Designing a minibinder against an Xre/MbcA/ParS-like antitoxin domain

The target is a protein from Rhodobacterales that contains an antitoxin Xre/MbcA/ParS-like toxin-binding domain. Its site is a mostly helical surface with adjoining loops, where nonpolar side chains lie among charged, largely acidic ones.

Target sequence: MDDAERKIDEMTAELRARFENEFGDPAEMLAQPSLQPVLEALDPDYSELQKAAWLVAPCEDLDDEMPLRAVQKGEIDRVVLAAQQTRDITIG

Starting binder, 93 residues: MEEEEEEEREREEIKKELEELLIDLLEVFEEWFDEFFEAMRELRKIKDGDDDDDDDDGVTIRELRERIKEAAKKMFIYFHILSFVVRIKKSLA

A model of the two together, with the target as the first chain:
């Protein structure tokens, strides 16, 4: 059958496990009520892991602050605007 | 008849080339994912004070942030490409 699909599934699971070990369960992170406006603003094609990775990566629109940290500080509107920029990816 | 067999052979060759591309893309994706987590771990060490020497921490933090942003960007791009190639390969099945 598809060795590439199997490898993608195995790699995705491994990457998810590494994320979980470092930052906790991405599903639990994304379930936080404070994040819901941000998650609604993000590109809907982002996977669960992509959304979680976005939240913990320094964001240029937030002066290199992690979006997750900015939300924790109460800066929700700034983070929503930054999340909306992910929808401007010109690639299909 | 012979044209059908040749088209099937070309189809199979394309599928094989796509599989090789996917494996290469997965390797590149994994390298950026590793870089992302390594840089995040190093940044966390500095911010937690575990790496509290007096070297130019401001420059090091800035370099780590750039590494993390680049790695995240590359991860997103390669993941998107992987998903697209898988879809193309499935359309040939």
């Amino acid at each position: 059958m598809d060795d590439a699909e199997r490898k993608i599934d195995e790699m995705t699971a491994e990457l998810r496990a590494r994320f979980e070990n470092e930052f906790g369960d991405p599903a639990e992170m994304l379930a936080q009520p404070s994040l819901q406006p941000v998650l609604e603003a993000l590109d809907p094609d982002y996977s669960e892991l992509q959304k979680a990775a976005w939240l913990v990566a320094p964001c240029e629109d937030l002066d290199d602050e992690m979006p997750l940290r900015a939300v924790q500080k109460g800066e929700i509107d700034r983070v929503v605007l930054a999340a909306q920029q992910t929808r401007d990816i010109t690639i299909g | 008849m012979e044209e059908e067999e040749e088209e099937e052979r070309e189809r199979e060759e394309i599928k094989k080339e796509l599989e090789e591309l996917l494996i290469d893309l997965l390797e590149v994706f994994e390298e950026w994912f590793d870089e992302f987590f390594e840089a995040m771990r190093e940044l966390r060490k500095i911010k937690d004070g575990d790496d509290d020497d007096d070297d130019d921490d401001g420059v090091t933090i800035r370099e780590l942030r750039e590494r993390i942003k680049e790695a995240a960007k590359k991860m997103f791009i390669y993941f998107h490409i992987l998903s697209f190639v898988v879809r193309i390969k499935k359309s040939l099945a």

The binder meets the site with two helices. Helix 1 runs along the target's Ile8, Met11, Leu15, Phe19 and Phe23, while helix 2 covers the target's Gln50, Ala53, Trp54 and Pro58. All complexes here are modelled, and the binding outcomes are predictions drawn from them, not measurements. Each round mutates the best binder so far, called the parent, and is compared with it.

1. Which better describes the Phe29→Trp variant: a stronger binder than the parent, or a weaker one? Neither; it is predicted to bind equivalently. Both rings reach from helix 1 to the target's Leu15, and the larger indole finds no additional partner. The parent keeps Phe29.

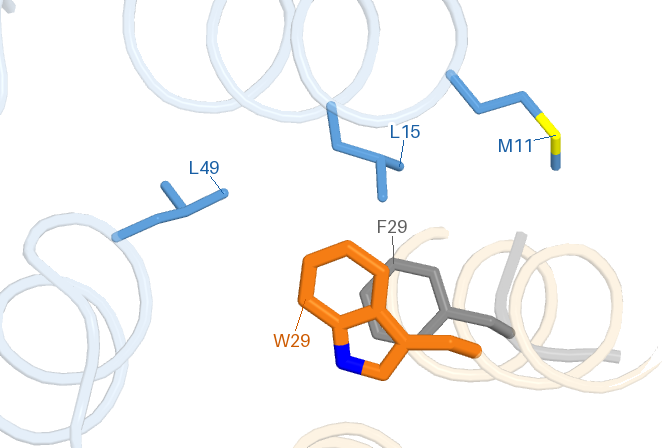
Phe29→Trp beside the target's Met11, Leu15 and Leu49, with the old side chain gray, the new one orange and target residues blue. Each close-up shows one of several predicted models, with close polar atoms joined by dashes; the text counts only contacts that most of the models share.

2. Imagine a binder that differs from the parent only by Lys69→Ile: how would its affinity compare? Its predicted affinity is roughly unchanged. Lys69, on helix 2, touches the target's Pro58 and forms a salt bridge with its Asp64. Isoleucine loses the charge pairing but rests against both residues, which may compensate. Lys69 stays.

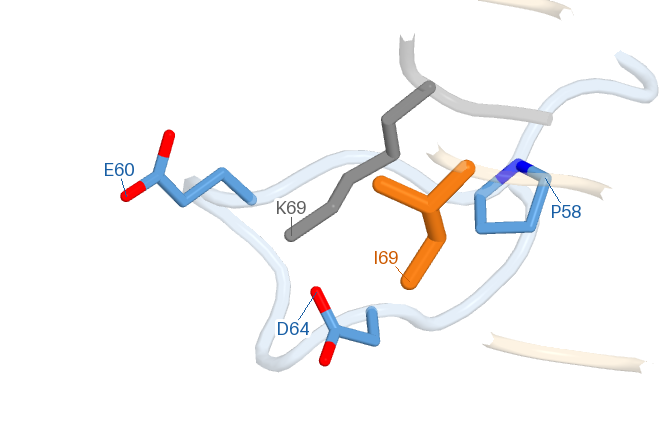
Lys69→Ile near the target's Pro58, Glu60 and Asp64.

3. How, does Arg65→Lys change binding? It leaves predicted binding as is. Either positive side chain on helix 2 only grazes the target's Asp64, so there seems little to gain or lose. The mutation is dropped.

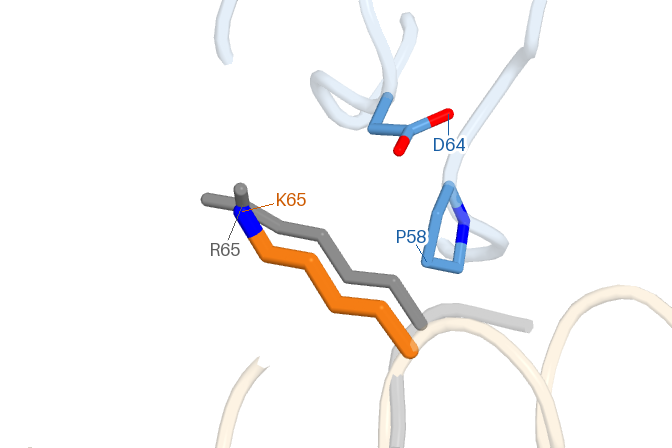
Arg65→Lys with the target's Pro58 and Asp64.

4. Is binding better after Asp57→Leu + Phe76→Met, or not? Better, yes, according to the prediction. Both sit on helix 2, where position 57 has no lasting target contact before or after. Phe76 lies against the target's Ala53 and Trp54, whereas Met76 meets its Tyr46 and Trp54. The binder's Phe33, Phe36 and Ala72 also gain contacts with the target's Phe19, Phe23 and Ala57, respectively. Flexible methionine may let the helices settle closer, but neither mutation is tested alone. Both enter the new parent.

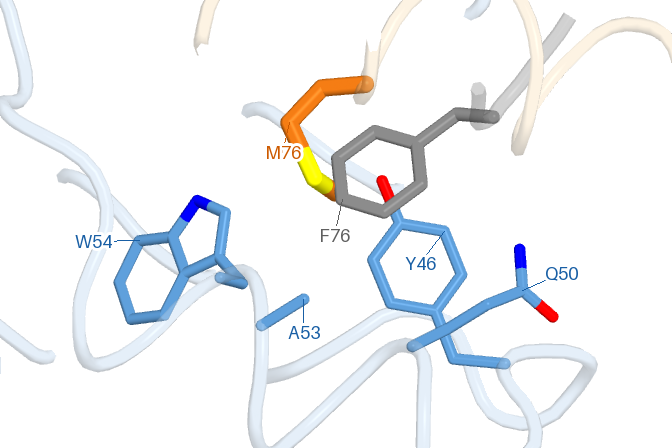
Phe76→Met among the target's Tyr46, Gln50, Ala53 and Trp54.

5. Is Glu19→Trp favourable or unfavourable for binding? Neither; it looks neutral in the model. On helix 1, Glu19 touches the target's Ala4, and tryptophan extends to its Met1 and Ile8 as well. Losses elsewhere, including the hydrogen bond from binder Ser83 to target Gln50, may offset this. Glu19 remains.

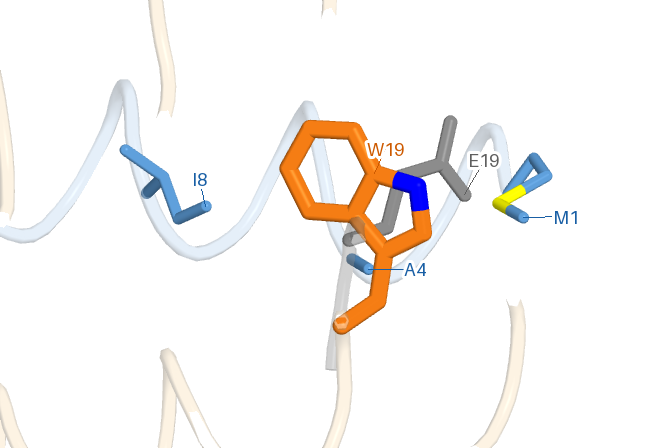
Glu19→Trp beside the target's Met1, Ala4 and Ile8.

6. Should you expect Lys69→Tyr to leave binding intact, or change it? Expect a change for the worse. The lysine's salt bridge with the target's Asp64 is given up, and the variant cannot be placed reliably on the target. Since isoleucine removes the same charge harmlessly in an earlier parent, the bulky ring is a likelier cause than charge loss alone. The parent retains Lys69.

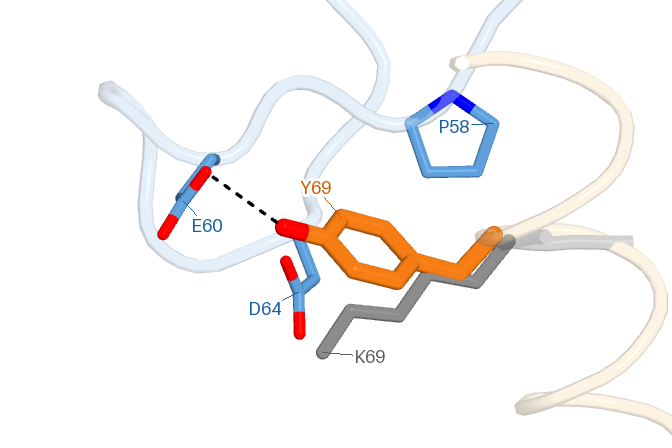
Lys69→Tyr with the target's Pro58, Glu60 and Asp64.

7. Is the Asp34→Thr variant a stronger binder than the parent, or a weaker one? Neither; its computed binding is equivalent. Asp34, on helix 1, makes a salt bridge with the target's Arg18. Threonine hydrogen-bonds to the same arginine, apparently an adequate substitute. Asp34 stays.

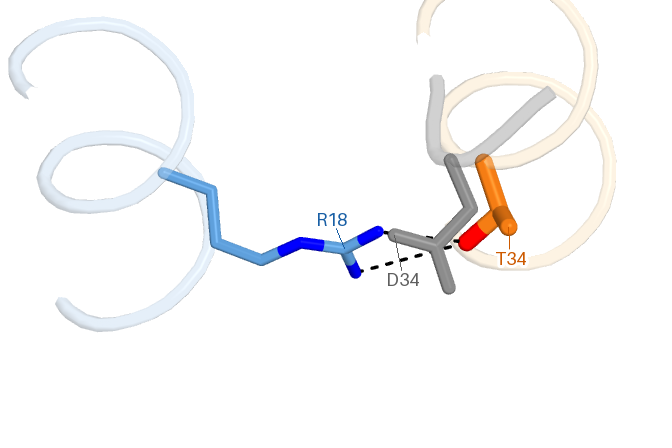
Asp34→Thr next to the target's Arg18.

8. If a binder differs from the parent only by Phe36→Ile, how does its affinity compare? Its predicted affinity is far lower. From helix 1, Phe36 spans the target's Phe23, Val56 and Ala57, joining two stretches of the site. A shorter, branched side chain probably cannot fill that space, though the variant's placement is too uncertain to show this. Phe36 is kept.

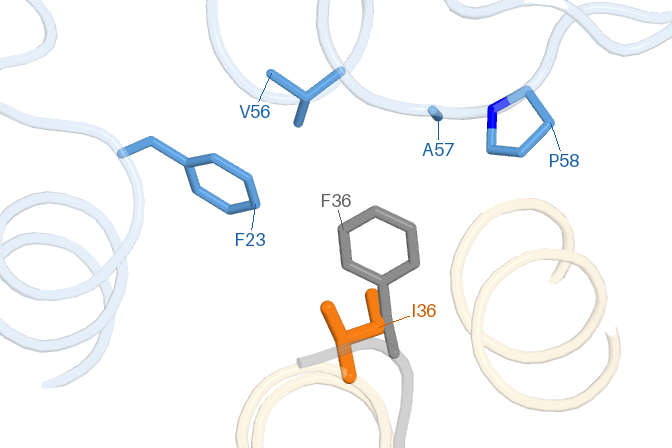
Phe36→Ile among the target's Phe23, Val56, Ala57 and Pro58.

9. What does Ser83→Asn do to binding? It leaves modelled binding about where it is. Ser83, on helix 2, hydrogen-bonds to the target's Gln50, which asparagine merely brushes. That bond therefore seems to contribute little. The parent is unchanged.

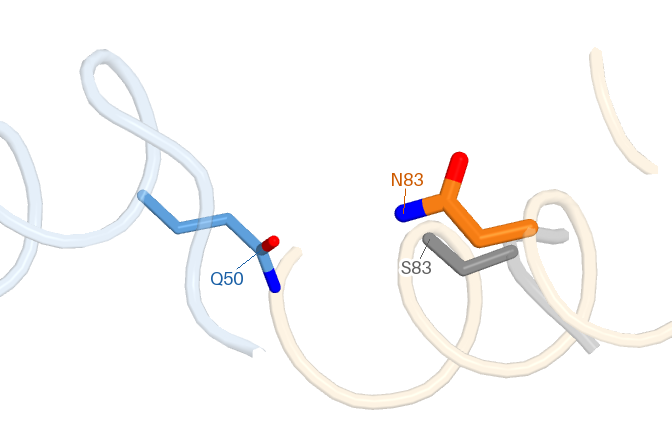
Ser83→Asn near the target's Gln50, with the old binder overlaid on the new pose.

10. Is binding better after Arg44→Gln, or not? Not better; it is predicted to be unchanged. Glutamine gives up the salt bridge from this helix 1 position to the target's Glu22 and finds no stable partner. New contacts elsewhere, binder Glu19 with target Ile8 and binder Phe33 with target Arg18, may balance the loss. Arg44 remains.

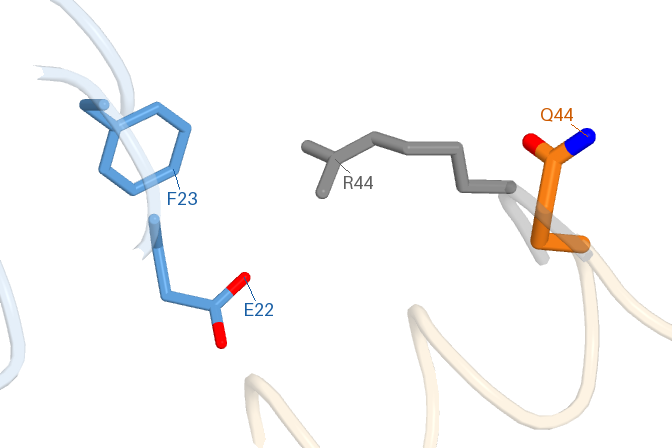
Arg44→Gln with the target's Glu22 and Phe23.

11. Does Glu27→Tyr count as favourable or unfavourable? Neither; the predicted effect on binding is neutral. Both side chains reach from helix 1 to the target's Met11, so the ring adds no partner. Other contacts shift, and binder Arg41 loses its salt bridge with target Glu22. The mutation is set aside.

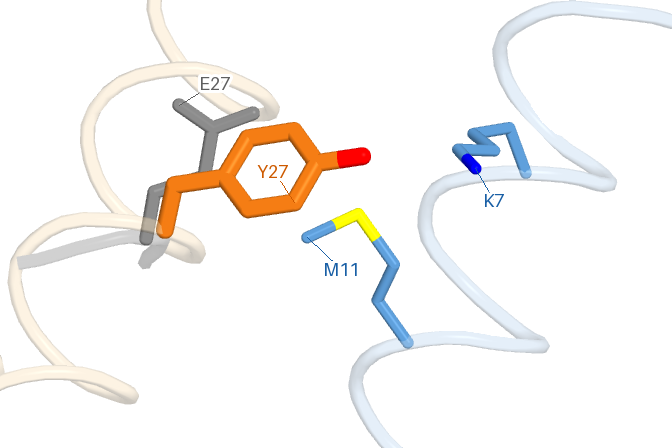
Glu27→Tyr beside the target's Lys7 and Met11.

12. Should you expect Phe37→Ile to preserve binding, or alter it? Expect a change for the better. Phe37, on helix 1, touches the target's Phe19, Glu22 and Phe23. Isoleucine keeps the last two, while binder Met40 gains contact with target Met66. The smaller side chain may let its neighbours fit more closely. Ile37 is carried forward.

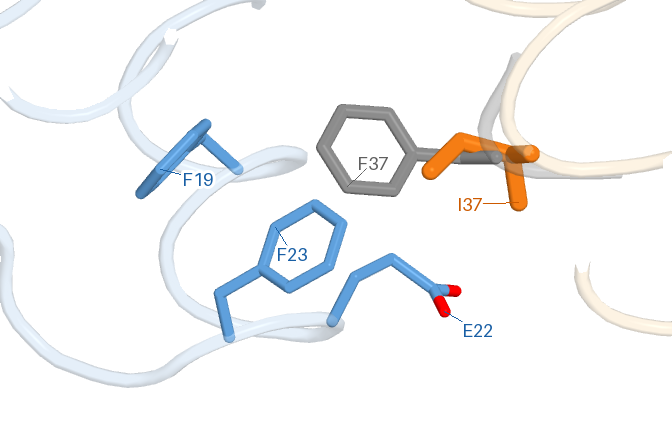
Phe37→Ile against the target's Phe19, Glu22 and Phe23.

13. Which describes the Lys15→Arg variant, stronger or weaker than the parent? Neither; it is modelled to bind equivalently. This helix 1 position holds no consistent contact with the target as either residue, and its charge is conserved. The binder keeps Lys15.

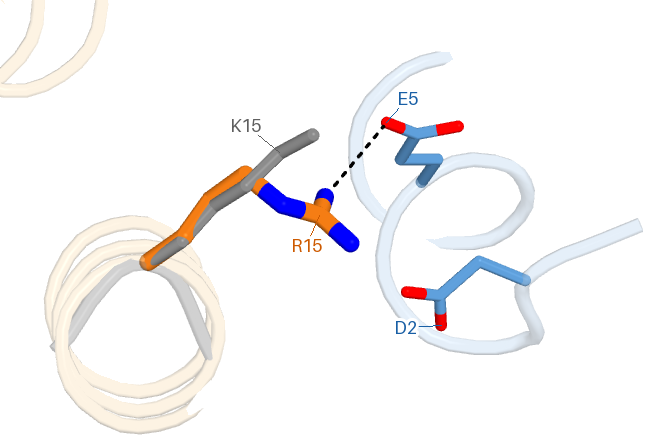
Lys15→Arg with the target's Asp2 and Glu5, the old binder overlaid on the new pose.

14. Picture the parent with only Ile68→Val changed: how would its affinity compare? The computed affinity is comparable. Valine is one carbon smaller but still reaches from helix 2 to the target's Pro58, which appears sufficient. Ile68 stays.

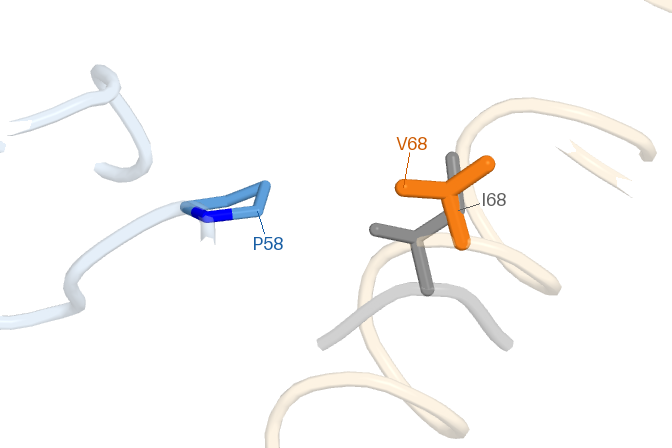
Ile68→Val next to the target's Pro58.

15. Briefly, how does Phe33→Tyr change binding? It erodes predicted binding. Phe33, on helix 1, lies against the target's Arg18 and Phe19. Tyrosine instead touches the target's Leu15 and Phe19 and hydrogen-bonds to the latter's backbone. Burying a hydroxyl in this largely nonpolar patch may cost more than the bond repays. Phe33 is retained.

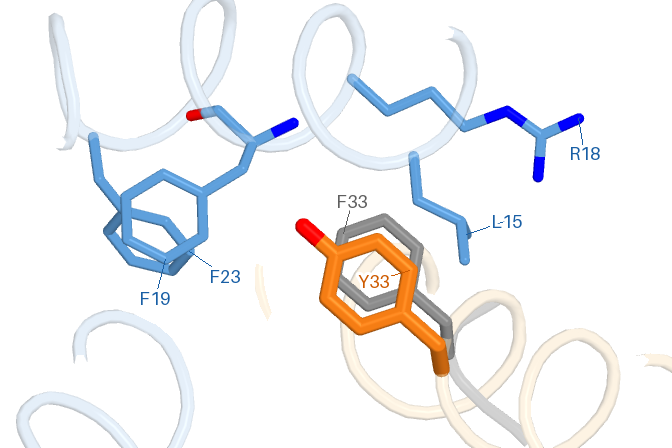
Phe33→Tyr among the target's Leu15, Arg18, Phe19 and Phe23.

16. Is binding better after Phe29→Leu, or not? Yes, it is predicted to be far better. Leucine touches the target's Leu15 just as phenylalanine does, and binder Ser83 loses its hydrogen bond to target Gln50, so the contacts do not explain the gain. With tryptophan neutral here in round 1, one possibility is that a compact aliphatic side chain fits more easily than either ring. Leu29 joins the parent.

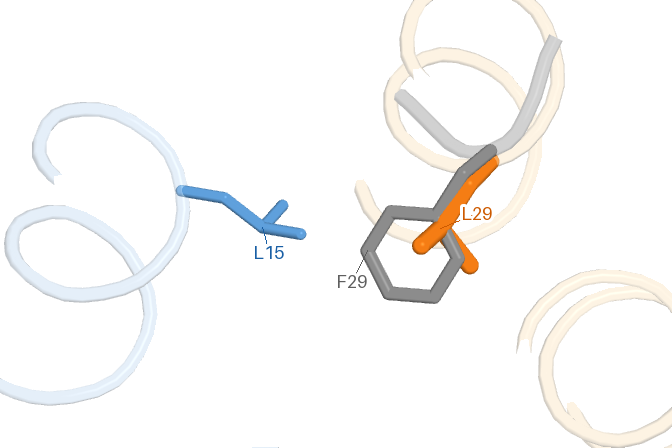
Phe29→Leu beside the target's Leu15.

17. Is Glu30→Ile favourable or unfavourable for binding? Favourable, the model predicts. Glu30, on helix 1, puts a negative charge close to the target's Glu14. Isoleucine removes that charge and nestles against the target's Met11, Leu15 and Arg18. The binder's Phe33 and Phe79 also gain contacts with the target's Phe23 and Leu15, respectively. Less repulsion and more nonpolar contact probably both help. Ile30 is carried forward.

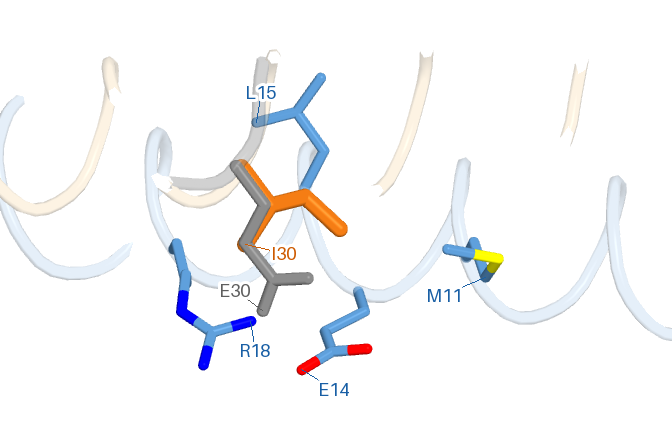
Glu30→Ile among the target's Met11, Glu14, Leu15 and Arg18.

18. Should you expect Glu19→Gln to leave binding intact, or change it? Expect it to stay intact. Glu19 sits near the target's like-charged Asp2 and Glu5. Glutamine hydrogen-bonds to both and still touches the target's Ala4 and Ile8. The friendlier chemistry brings no clear gain, perhaps because water screens charges at this end of the interface. Glu19 remains.

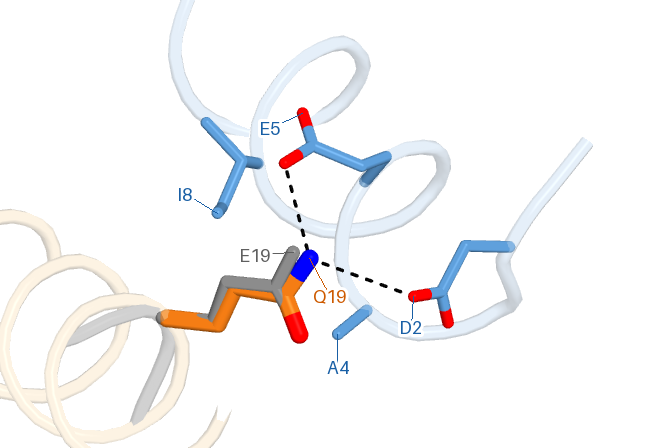
Glu19→Gln with the target's Asp2, Ala4, Glu5 and Ile8.

19. Is the Glu27→Asp variant a stronger binder than the parent, or a weaker one? Neither; predicted binding is equivalent. The shorter aspartate only skims the target's Met11, which glutamate rests against, and binder His80 loses contact with target Ile91. Together with the tyrosine result, this suggests a tolerant position. Glu27 stays.

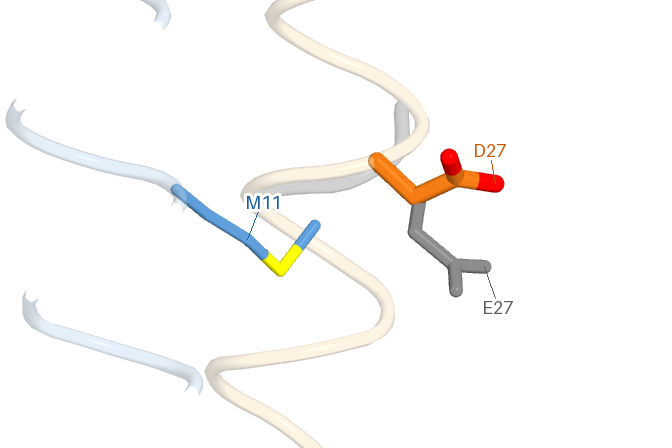
Glu27→Asp next to the target's Met11.

The best design overall comes from round 17 and carries Phe29→Leu + Glu30→Ile + Phe37→Ile + Asp57→Leu + Phe76→Met. It is predicted to bind far better than the starting binder, and its interface is modelled with confidence.

Final binder: MEEEEEEEREREEIKKELEELLIDLLEVLIEWFDEFIEAMRELRKIKDGDDDDDDDLGVTIRELRERIKEAAKKMMIYFHILSFVVRIKKSLA

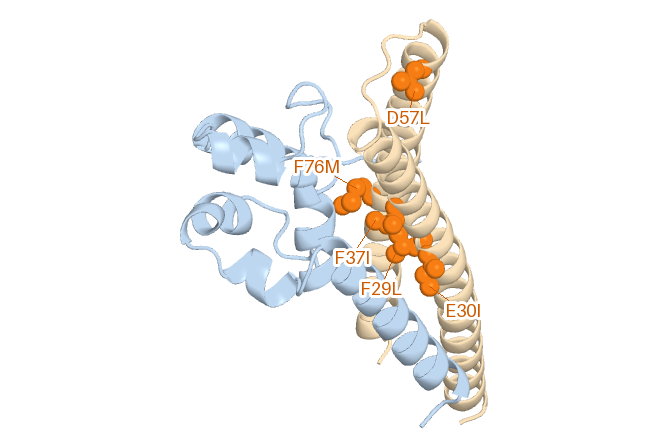
The whole final complex, with the target pale blue, the binder pale orange and side chains that differ from the start as orange spheres.

What does this target want from a binder? The predictions favour a nonpolar face on helix 1, sized position by position. Aliphatic side chains suit binder positions 29, 30 and 37: leucine against the target's Leu15, isoleucine against its Met11, Leu15 and Arg18, and isoleucine against its Glu22 and Phe23. Phenylalanine is favoured at binder positions 33 and 36, both touching the target's Phe23. On helix 2, Met76 covers the target's Ala53, Trp54 and Ala57, though its benefit is seen only together with binder Leu57.

Around this core, the predictions are more permissive. The salt bridges from binder positions 34, 44 and 69 and the hydrogen bond from position 83 can each be given up with little computed effect, and positions 19 and 27 accept varied side chains. What the predictions advise against is an acid at binder position 30 beside the target's Glu14, a hydroxyl on the ring at 33, isoleucine in place of the ring at 36, and tyrosine at 69.